The target is a pentapeptide repeat-containing protein from Cyanophyceae.

Target sequence: MKLSKIIAPLTLFAALLFTGAARAENPDHVVRLLRTNQCQGCDLAGADLAEEHFIGADLREADLTGANLSYSNLEGADLTGADLTGANLTGAMVTNATLENARLIQVDFTAAKLYDVNVAGAIMEQLILTDAEVVETPIGIGGDAEQFDPSQFE

Starting binder sequence: DDDDDDDDDDDEARFSKFISGLTSFATRRRARGKPAAETKKFVERLAKEEGYDIDGPHKEHFERVFELA

The two are predicted to dock like this:
């Protein structure tokens, strides 16, 4: 139907080669993620996922480069092997997530909550952890994170 | 009832998304040897925050998540 007219791999391909602004997500993958929490290997580059709920989502091997995940809830999400290079996780709830073998290059974790996050094997470079709450997460920083106390929340 | 509301599909999809995530979460924590009681506490809090009653219409789905923890 109209999908063959929208197959513009040349435009996406050209953007990847020439402009550096070629972080166009796959819209079907964004819909799949938003409806099912199941998006292993998805192309979510540059996607606007702010304030969305992704509790326990399967994002293994996903391309989240440059994605906006600010104020999202990623608690318990599986981001094993995901590429988060340049992603914005300002204010995100990352508690109990798995970032095993993920690429965390130039990631903005400002004010994020990182309790008991598995970062084994992750590539961590140029992280922003201003005001992040980092507990039991060996992310390689000395952050000023405020201690989160789940018992007090009850 | 032949109500012309399409919200049943949206509610089911929203819950299906949520419970799929919790199932994966609990399964991963068990595989890593995390304490089941701790995982159940997280599941209960997350359900409450998402507006679900663990003793409500979806009780059986939450019970399966607790069994996986």
């Amino acid at each position: 139907m109209k999908l063959s007219k929208i197959i513009a791999p040349l435009t996406l391909f050209a953007a990847l080669l020439f402009t550096g602004a070629a972080r166009a997500e796959n819209p079907d993958h964004v819909v799949r993620l938003l409806r099912t929490n199941q998006c292993q290997g998805c192309d979510l580059a540059g996607a606007d996922l702010a304030e969305e709920h992704f509790i326990g989502a399967d994002l293994r091997e996903a391309d989240l480069t440059g994605a906006n995940l600010s104020y999202s809830n990623l608690e318990g999400a599986d981001l094993t092997g995901a590429d988060l290079t340049g992603a914005n996780l300002t204010g995100a709830m990352v508690t109990n997530a798995t970032l095993e073998n993920a690429r965390l290059i130039q990631v903005d974790f400002t004010a994020a909550k990182l309790y008991d996050v598995n970062v084994a094997g992750a590539i961590m470079e140029q992280l922003i952890l201003t005001d992040a709450e980092v507990v039991e997460t060996p992310i390689g920083i000395g952050g000023d994170a405020e201690q989160f106390d789940p018992s007090q929340f009850e | 009832d032949d109500d012309d509301d399409d919200d049943d599909d949206d509610d089911e999809a929203r819950f299906s998304k949520f419970i799929s995530g919790l199932t994966s979460f609990a399964t991963r924590r068990r595989a890593r040897g995390k304490p089941a009681a701790e995982t159940k506490k997280f599941v209960e809090r997350l359900a409450k925050e998402e507006g679900y009653d663990i003793d409500g219409p979806h009780k059986e789905h939450f019970e399966r998540v607790f069994e996986l923890a």

Every structure described here is a prediction, and every gain, loss or tie was computed rather than measured.

## Design 1: S20N

S20N left the score essentially unchanged. In the binder's first helix, S20 had hydrogen-bonded to target Q38, whereas asparagine bonded to the backbone of target T36. One polar contact apparently substituted for another, and the starting binder remained the parent sequence.

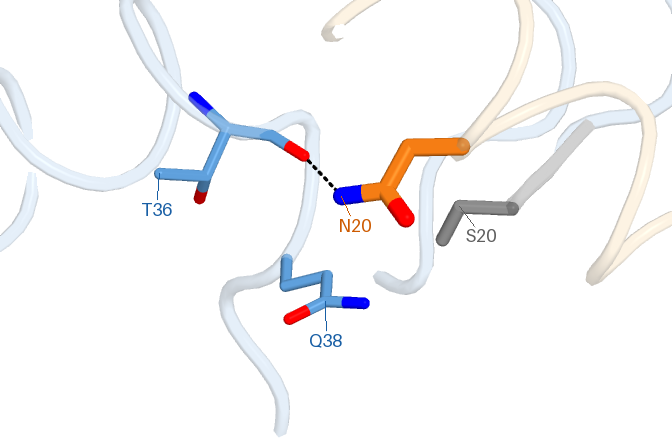
S20N near target T36 and Q38, with the old side chain in gray, the new one in orange and target residues in blue. Only one of the repeated predictions is pictured each time, with dashes for its possible hydrogen bonds; the text follows the consensus of the predictions, so the two can differ.

## Design 2: R28L

R28L was computed to be about neutral. R28, in the first helix, had formed a salt bridge with target D78 and a hydrogen bond to the backbone of target G76. Leucine could make neither and only grazed target D78 and T98. The contacts did not explain why this loss cost so little. Arginine stayed.

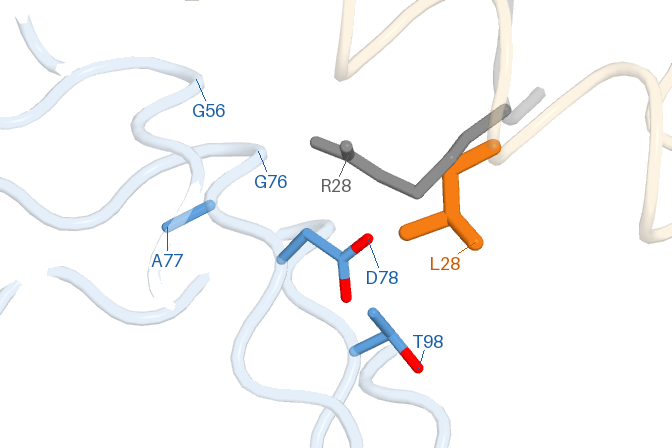
R28L near target G76, D78 and T98.

## Design 3: L22Y/R28N

L22Y/R28N was far inferior by the score. In the parent sequence, L22 of the first helix had only brushed target I55, while R28 reached target G76 and D78. The variant could not be docked reliably. Since leucine had been tolerated at 28, the bulky tyrosine was a plausible culprit, but the edits were not separated. Both were dropped.

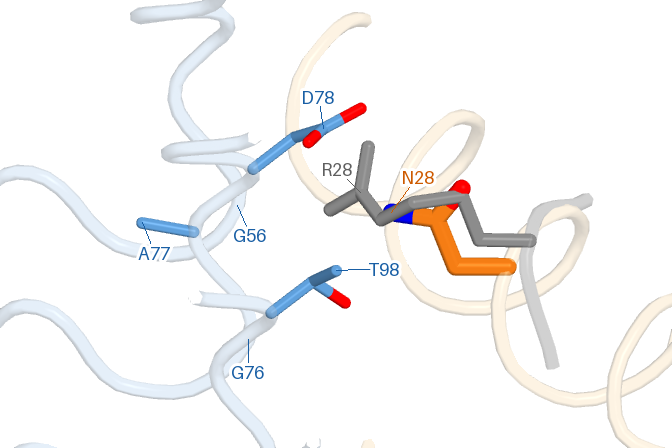
R28N near target G76 and D78, with the variant laid onto the parent sequence's pose.

## Design 4: R45P

R45P was computed to be unfavorable and was discarded. R45, in the second helix, had formed a salt bridge with target E75, and without it the binder's placement became uncertain. Proline lacks both the charge and the backbone NH that a helix uses for hydrogen bonding, so either loss could have mattered.

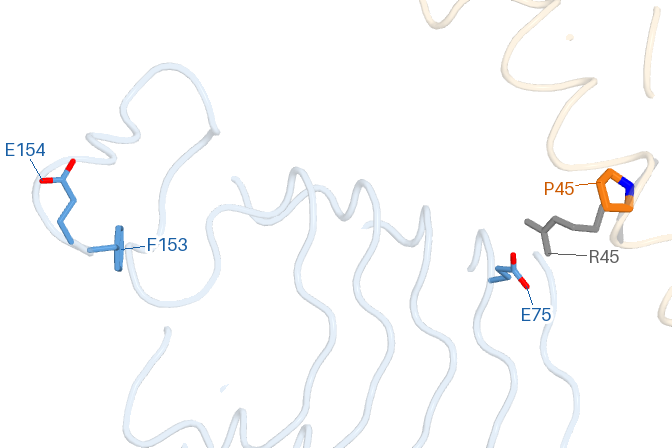
R45P near target E75.

## Design 5: F18M/E50N

The pair F18M/E50N proved inferior by the score. F18, in the first helix, had lightly touched target N37 and I55. E50, in the second, had hydrogen-bonded to target H53 and rested against I55. No dependable complex emerged, so the cost could not be assigned to either edit, and neither was kept.

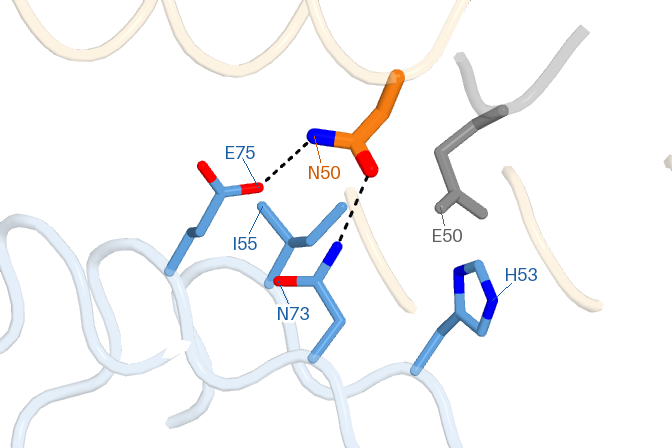
E50N near target H53 and I55.

## Design 6: G21L

G21L was computed to be strongly unfavorable. G21 of the first helix lay close to target N37, I55, G56 and A57, and the leucine variant had no convincing binding mode. Glycine probably let the helix approach this loop closely, leaving no room for a branched side chain. It was retained.

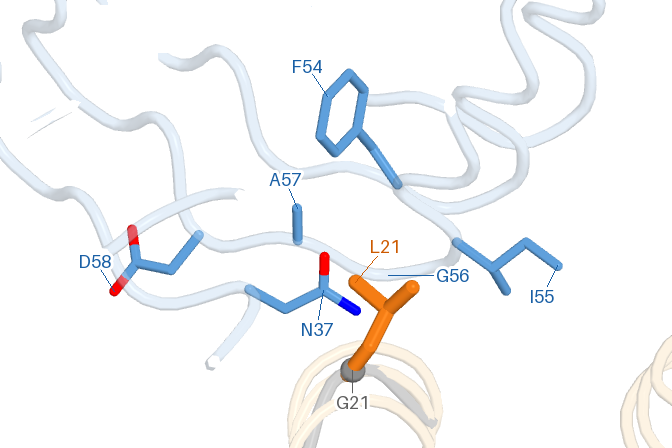
G21L near target N37, I55, G56 and A57, with the variant laid onto the parent sequence's pose.

## Design 7: E49K

By the score, E49K was inferior to the parent sequence. E49, in the second helix, sat near target E75, and replacing a like charge with an opposite one would ordinarily be expected to help. Instead, the predicted arrangement became unreliable. The contacts offered no explanation, and glutamate stayed.

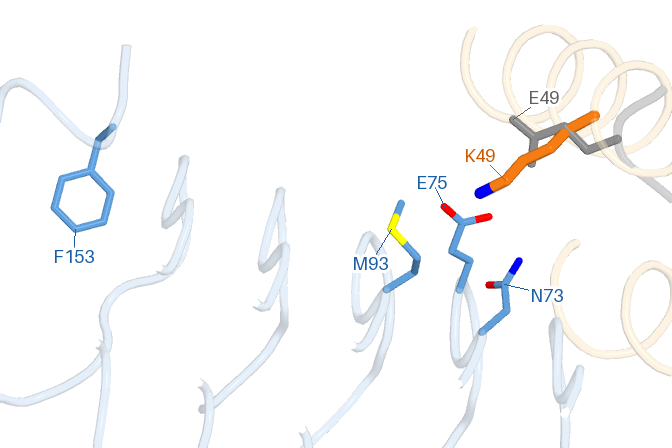
E49K near target E75.

## Design 8: D11E/S24N

D11E/S24N was superior by the score and became the parent sequence. Both edits lay in the first helix. Position 11 made no lasting contact with either side chain. S24 had only skimmed target Q38 and G56, whereas the longer asparagine hydrogen-bonded to the G56 backbone. That bond was the likelier source of the gain, although this design alone could not establish it.

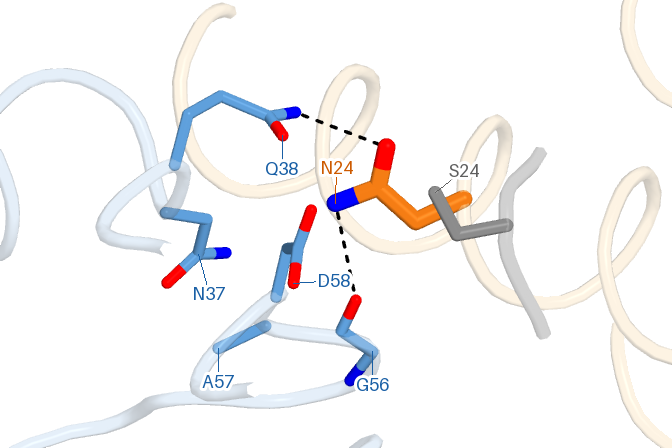
S24N near target Q38 and G56.

## Design 9: F18L/A31R

F18L/A31R was computed to be strongly favorable, and both edits were carried forward. Leucine at 18 lay against target I55, as phenylalanine had in the parent sequence. Position 31, further along the first helix, had no consistent contact before or after. Elsewhere, binder R28 gained a hydrogen bond to the backbone of target N96. The helix may have settled more snugly, but the pairing left each edit's share unknown.

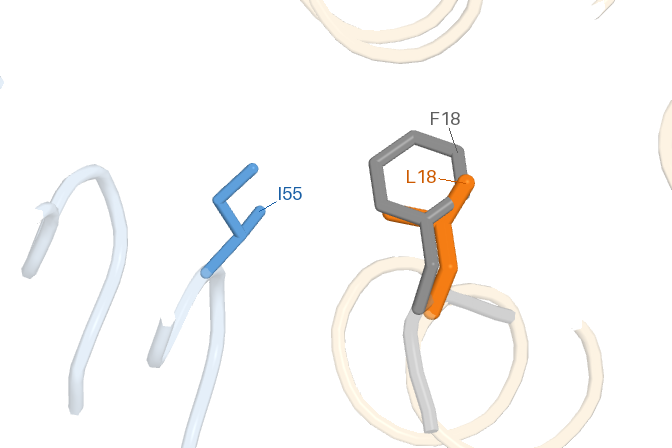
F18L beside target I55.

## Design 10: R28K/R45K

R28K/R45K came out far inferior by the score and was not kept. R28 had by now bonded to the backbones of target G76 and N96 while lying against target D78 and T98. Lysine formed a salt bridge with D78 but lost both backbone bonds. At 45, lysine preserved the salt bridge to target E75. Arginine's broad guanidinium group can bridge several acceptors, which may have mattered at 28, though R45K could also have contributed.

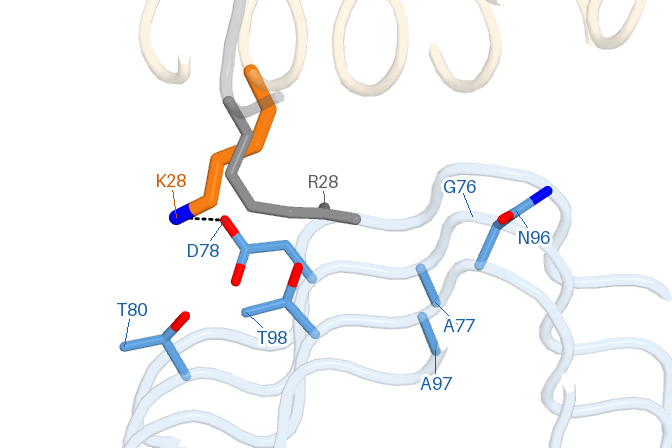
R28K near target G76, D78, N96 and T98.

## Design 11: R45K/E50S

R45K/E50S was computed to be highly unfavorable. K45 again kept the salt bridge to target E75. The short serine at 50 lost glutamate's hydrogen bond to target H53 and its packing against H53 and I55, keeping only a faint touch on I55. The visible damage was thus at 50, although lysine at 45 was never tested alone. Both edits were dropped.

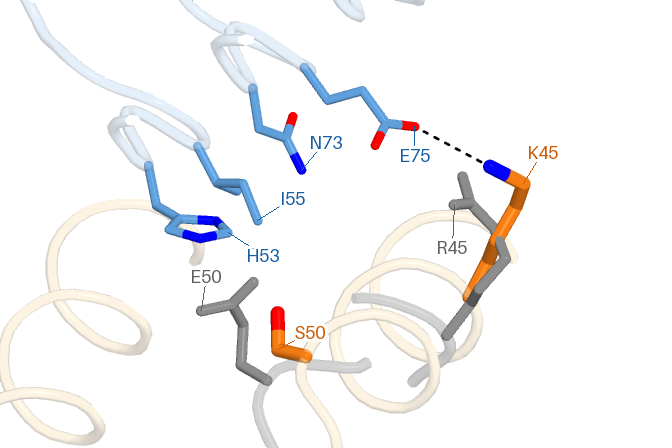
R45K/E50S near target H53, I55 and E75.

## Design 12: L18W/L46A

With L18W/L46A, the design was markedly inferior by the score and was set aside. The two leucines, one from each helix, had both pressed against target I55, and L46 also met target E75. The variant could not be placed with confidence. Tryptophan may have crowded the patch, alanine may have left a gap, or both.

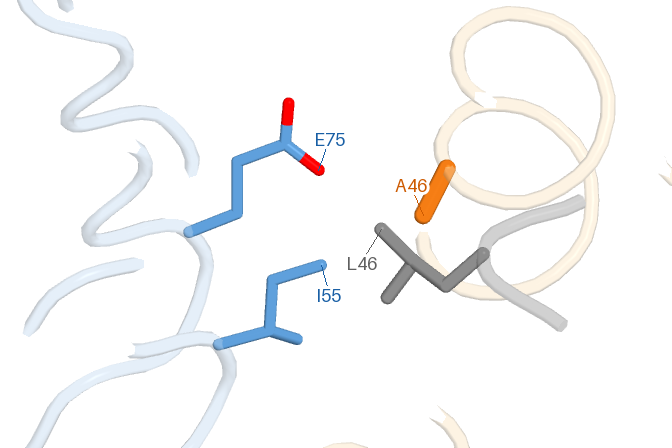
L46A near target I55 and E75.

## Design 13: L18K/R32Y

L18K/R32Y was computed to be very unfavorable. Lysine at 18 gave up leucine's contact with target I55, a nonpolar side chain that offers nothing to a charge. In the first helix, R32 had formed a salt bridge with target E100, which tyrosine replaced with a hydrogen bond. Either change could have weakened predicted binding, and neither was carried forward.

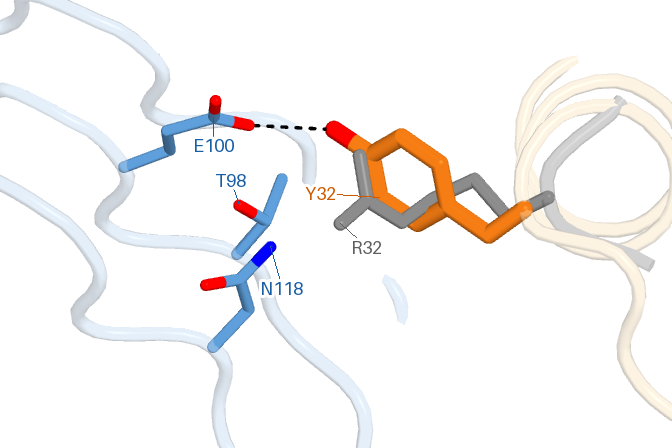
R32Y near target E100.

## Design 14: L46M

L46M was superior by the score and gave a new parent sequence. Methionine in the second helix lay against target I55 and E75, the same partners leucine had. The contacts therefore did not account for the gain, although an unbranched, flexible side chain may have fitted this surface more closely.

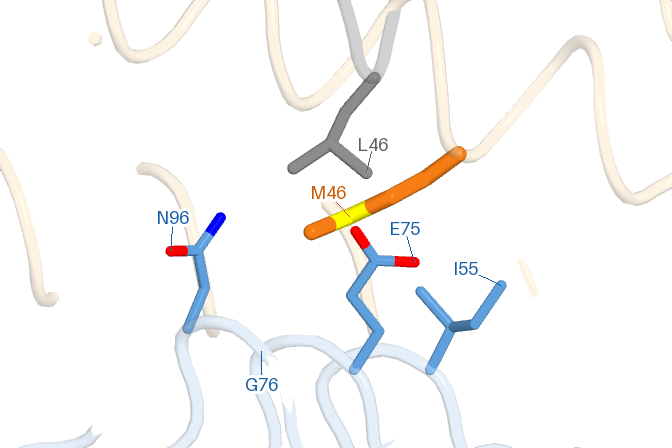
L46M near target I55 and E75.

## Design 15: L18F

Restoring phenylalanine with L18F was computed to be strongly unfavorable, so leucine stayed. Both side chains touched target I55, which suggested that shape mattered beyond mere contact, with the rigid ring fitting less well. This single edit supported a real role for leucine in design 9, without showing whether A31R had helped too.

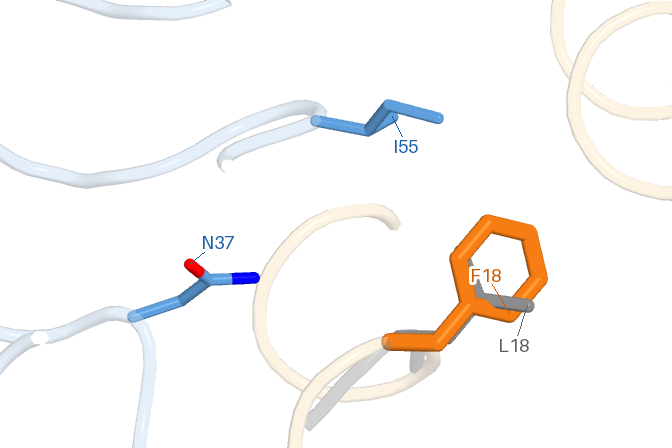
L18F near target N37 and I55.

## Design 16: F25I

F25I was far inferior by the score and was discarded. From the first helix, F25 had covered target G76 and N96. Isoleucine met target G56 and G76 but no longer N96, and binder R28 lost its packing against target T98. The flat ring probably spanned this surface better and may have helped position the arginine.

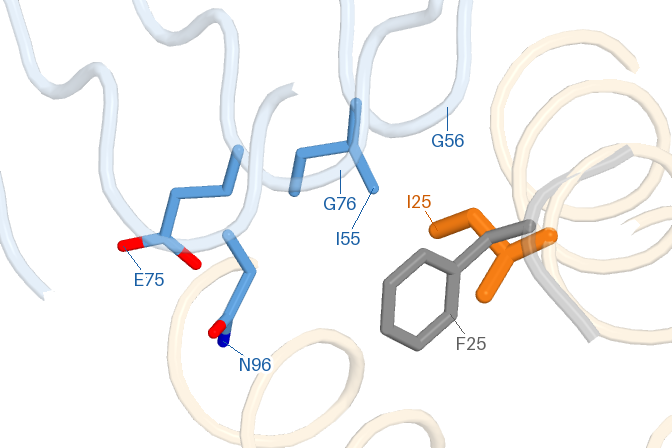
F25I near target G56, G76 and N96.

## Design 17: R28Y

The computed effect of R28Y was unfavorable, and arginine remained. Tyrosine kept the contact with target T98 and hydrogen-bonded to target E100 and N118, but it gave up target D78 and the backbone bonds to G76 and N96. The new bonds apparently did not compensate. Leucine had been tolerated here before the N96 bond appeared, so arginine's value may have depended on the surrounding design.

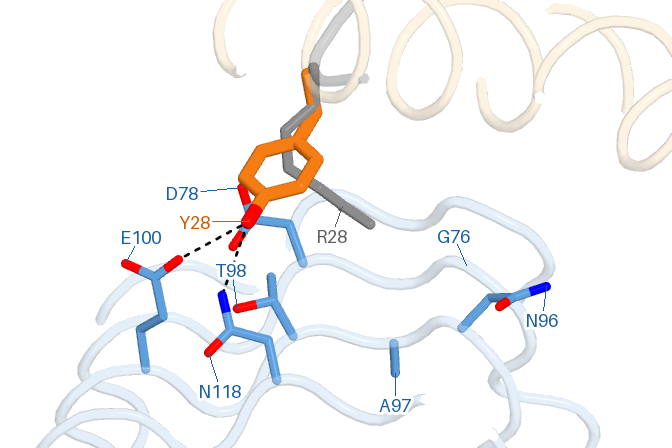
R28Y near target G76, D78, N96, T98, E100 and N118.

## Design 18: N24S

The reversion N24S was much inferior by the score and was not adopted. N24 had hydrogen-bonded to both target Q38 and the backbone of target G56, while serine made only glancing contact with them. The amide's extra reach seemed necessary, supporting S24N as the useful edit in design 8.

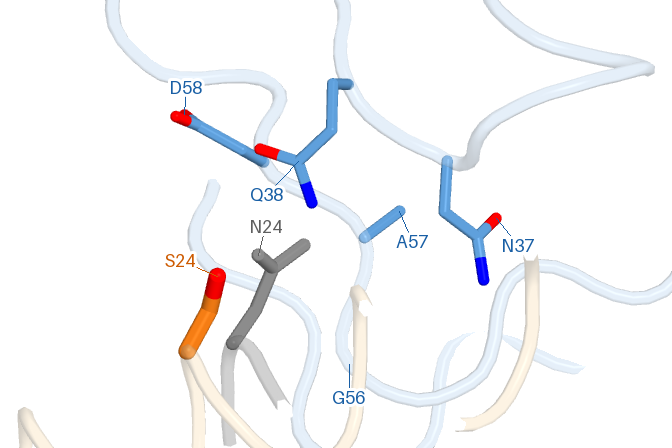
N24S near target Q38 and G56.

## What the predictions favor

The best was design 14, which carried D11E/F18L/S24N/A31R/L46M. It was far superior to the start by the score, and its interface was predicted with confidence.

Final binder sequence: DDDDDDDDDDEEARFSKLISGLTNFATRRRRRGKPAAETKKFVERMAKEEGYDIDGPHKEHFERVFELA

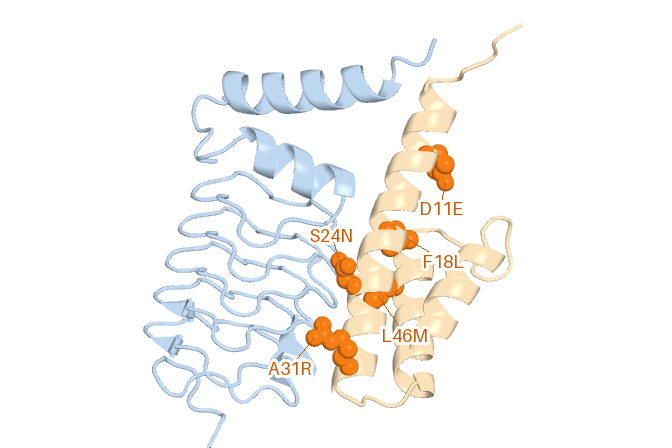
The final complex, with the target in pale blue, the binder in pale orange and side chains that differ from the start as orange spheres.

The predictions favored moderately sized nonpolar side chains around target I55: leucine over phenylalanine at binder 18, and methionine over leucine at 46. They also favored glycine at 21 and phenylalanine at 25, the latter lying over target G76 and N96.

Polar contacts relied heavily on the target's exposed backbone. Binder N24 bonded to target G56 and Q38, and binder R28 to target G76 and N96. Binder K17, never edited, bonded to target L34, H53 and N37, while position 20 accepted serine or asparagine. Binder R32 paired with target E100 and binder E50 with target H53, though these two were changed only alongside other edits. E11 and R31 had no demonstrated role.

The predictions argued against bulk at binder 21, an aromatic ring at 18, isoleucine at 25, serine at 24, tyrosine at 28 and proline at 45. They also disfavored lysine at 49, even beside the acidic target E75, so matching charges was a less reliable guide than side-chain shape and reach.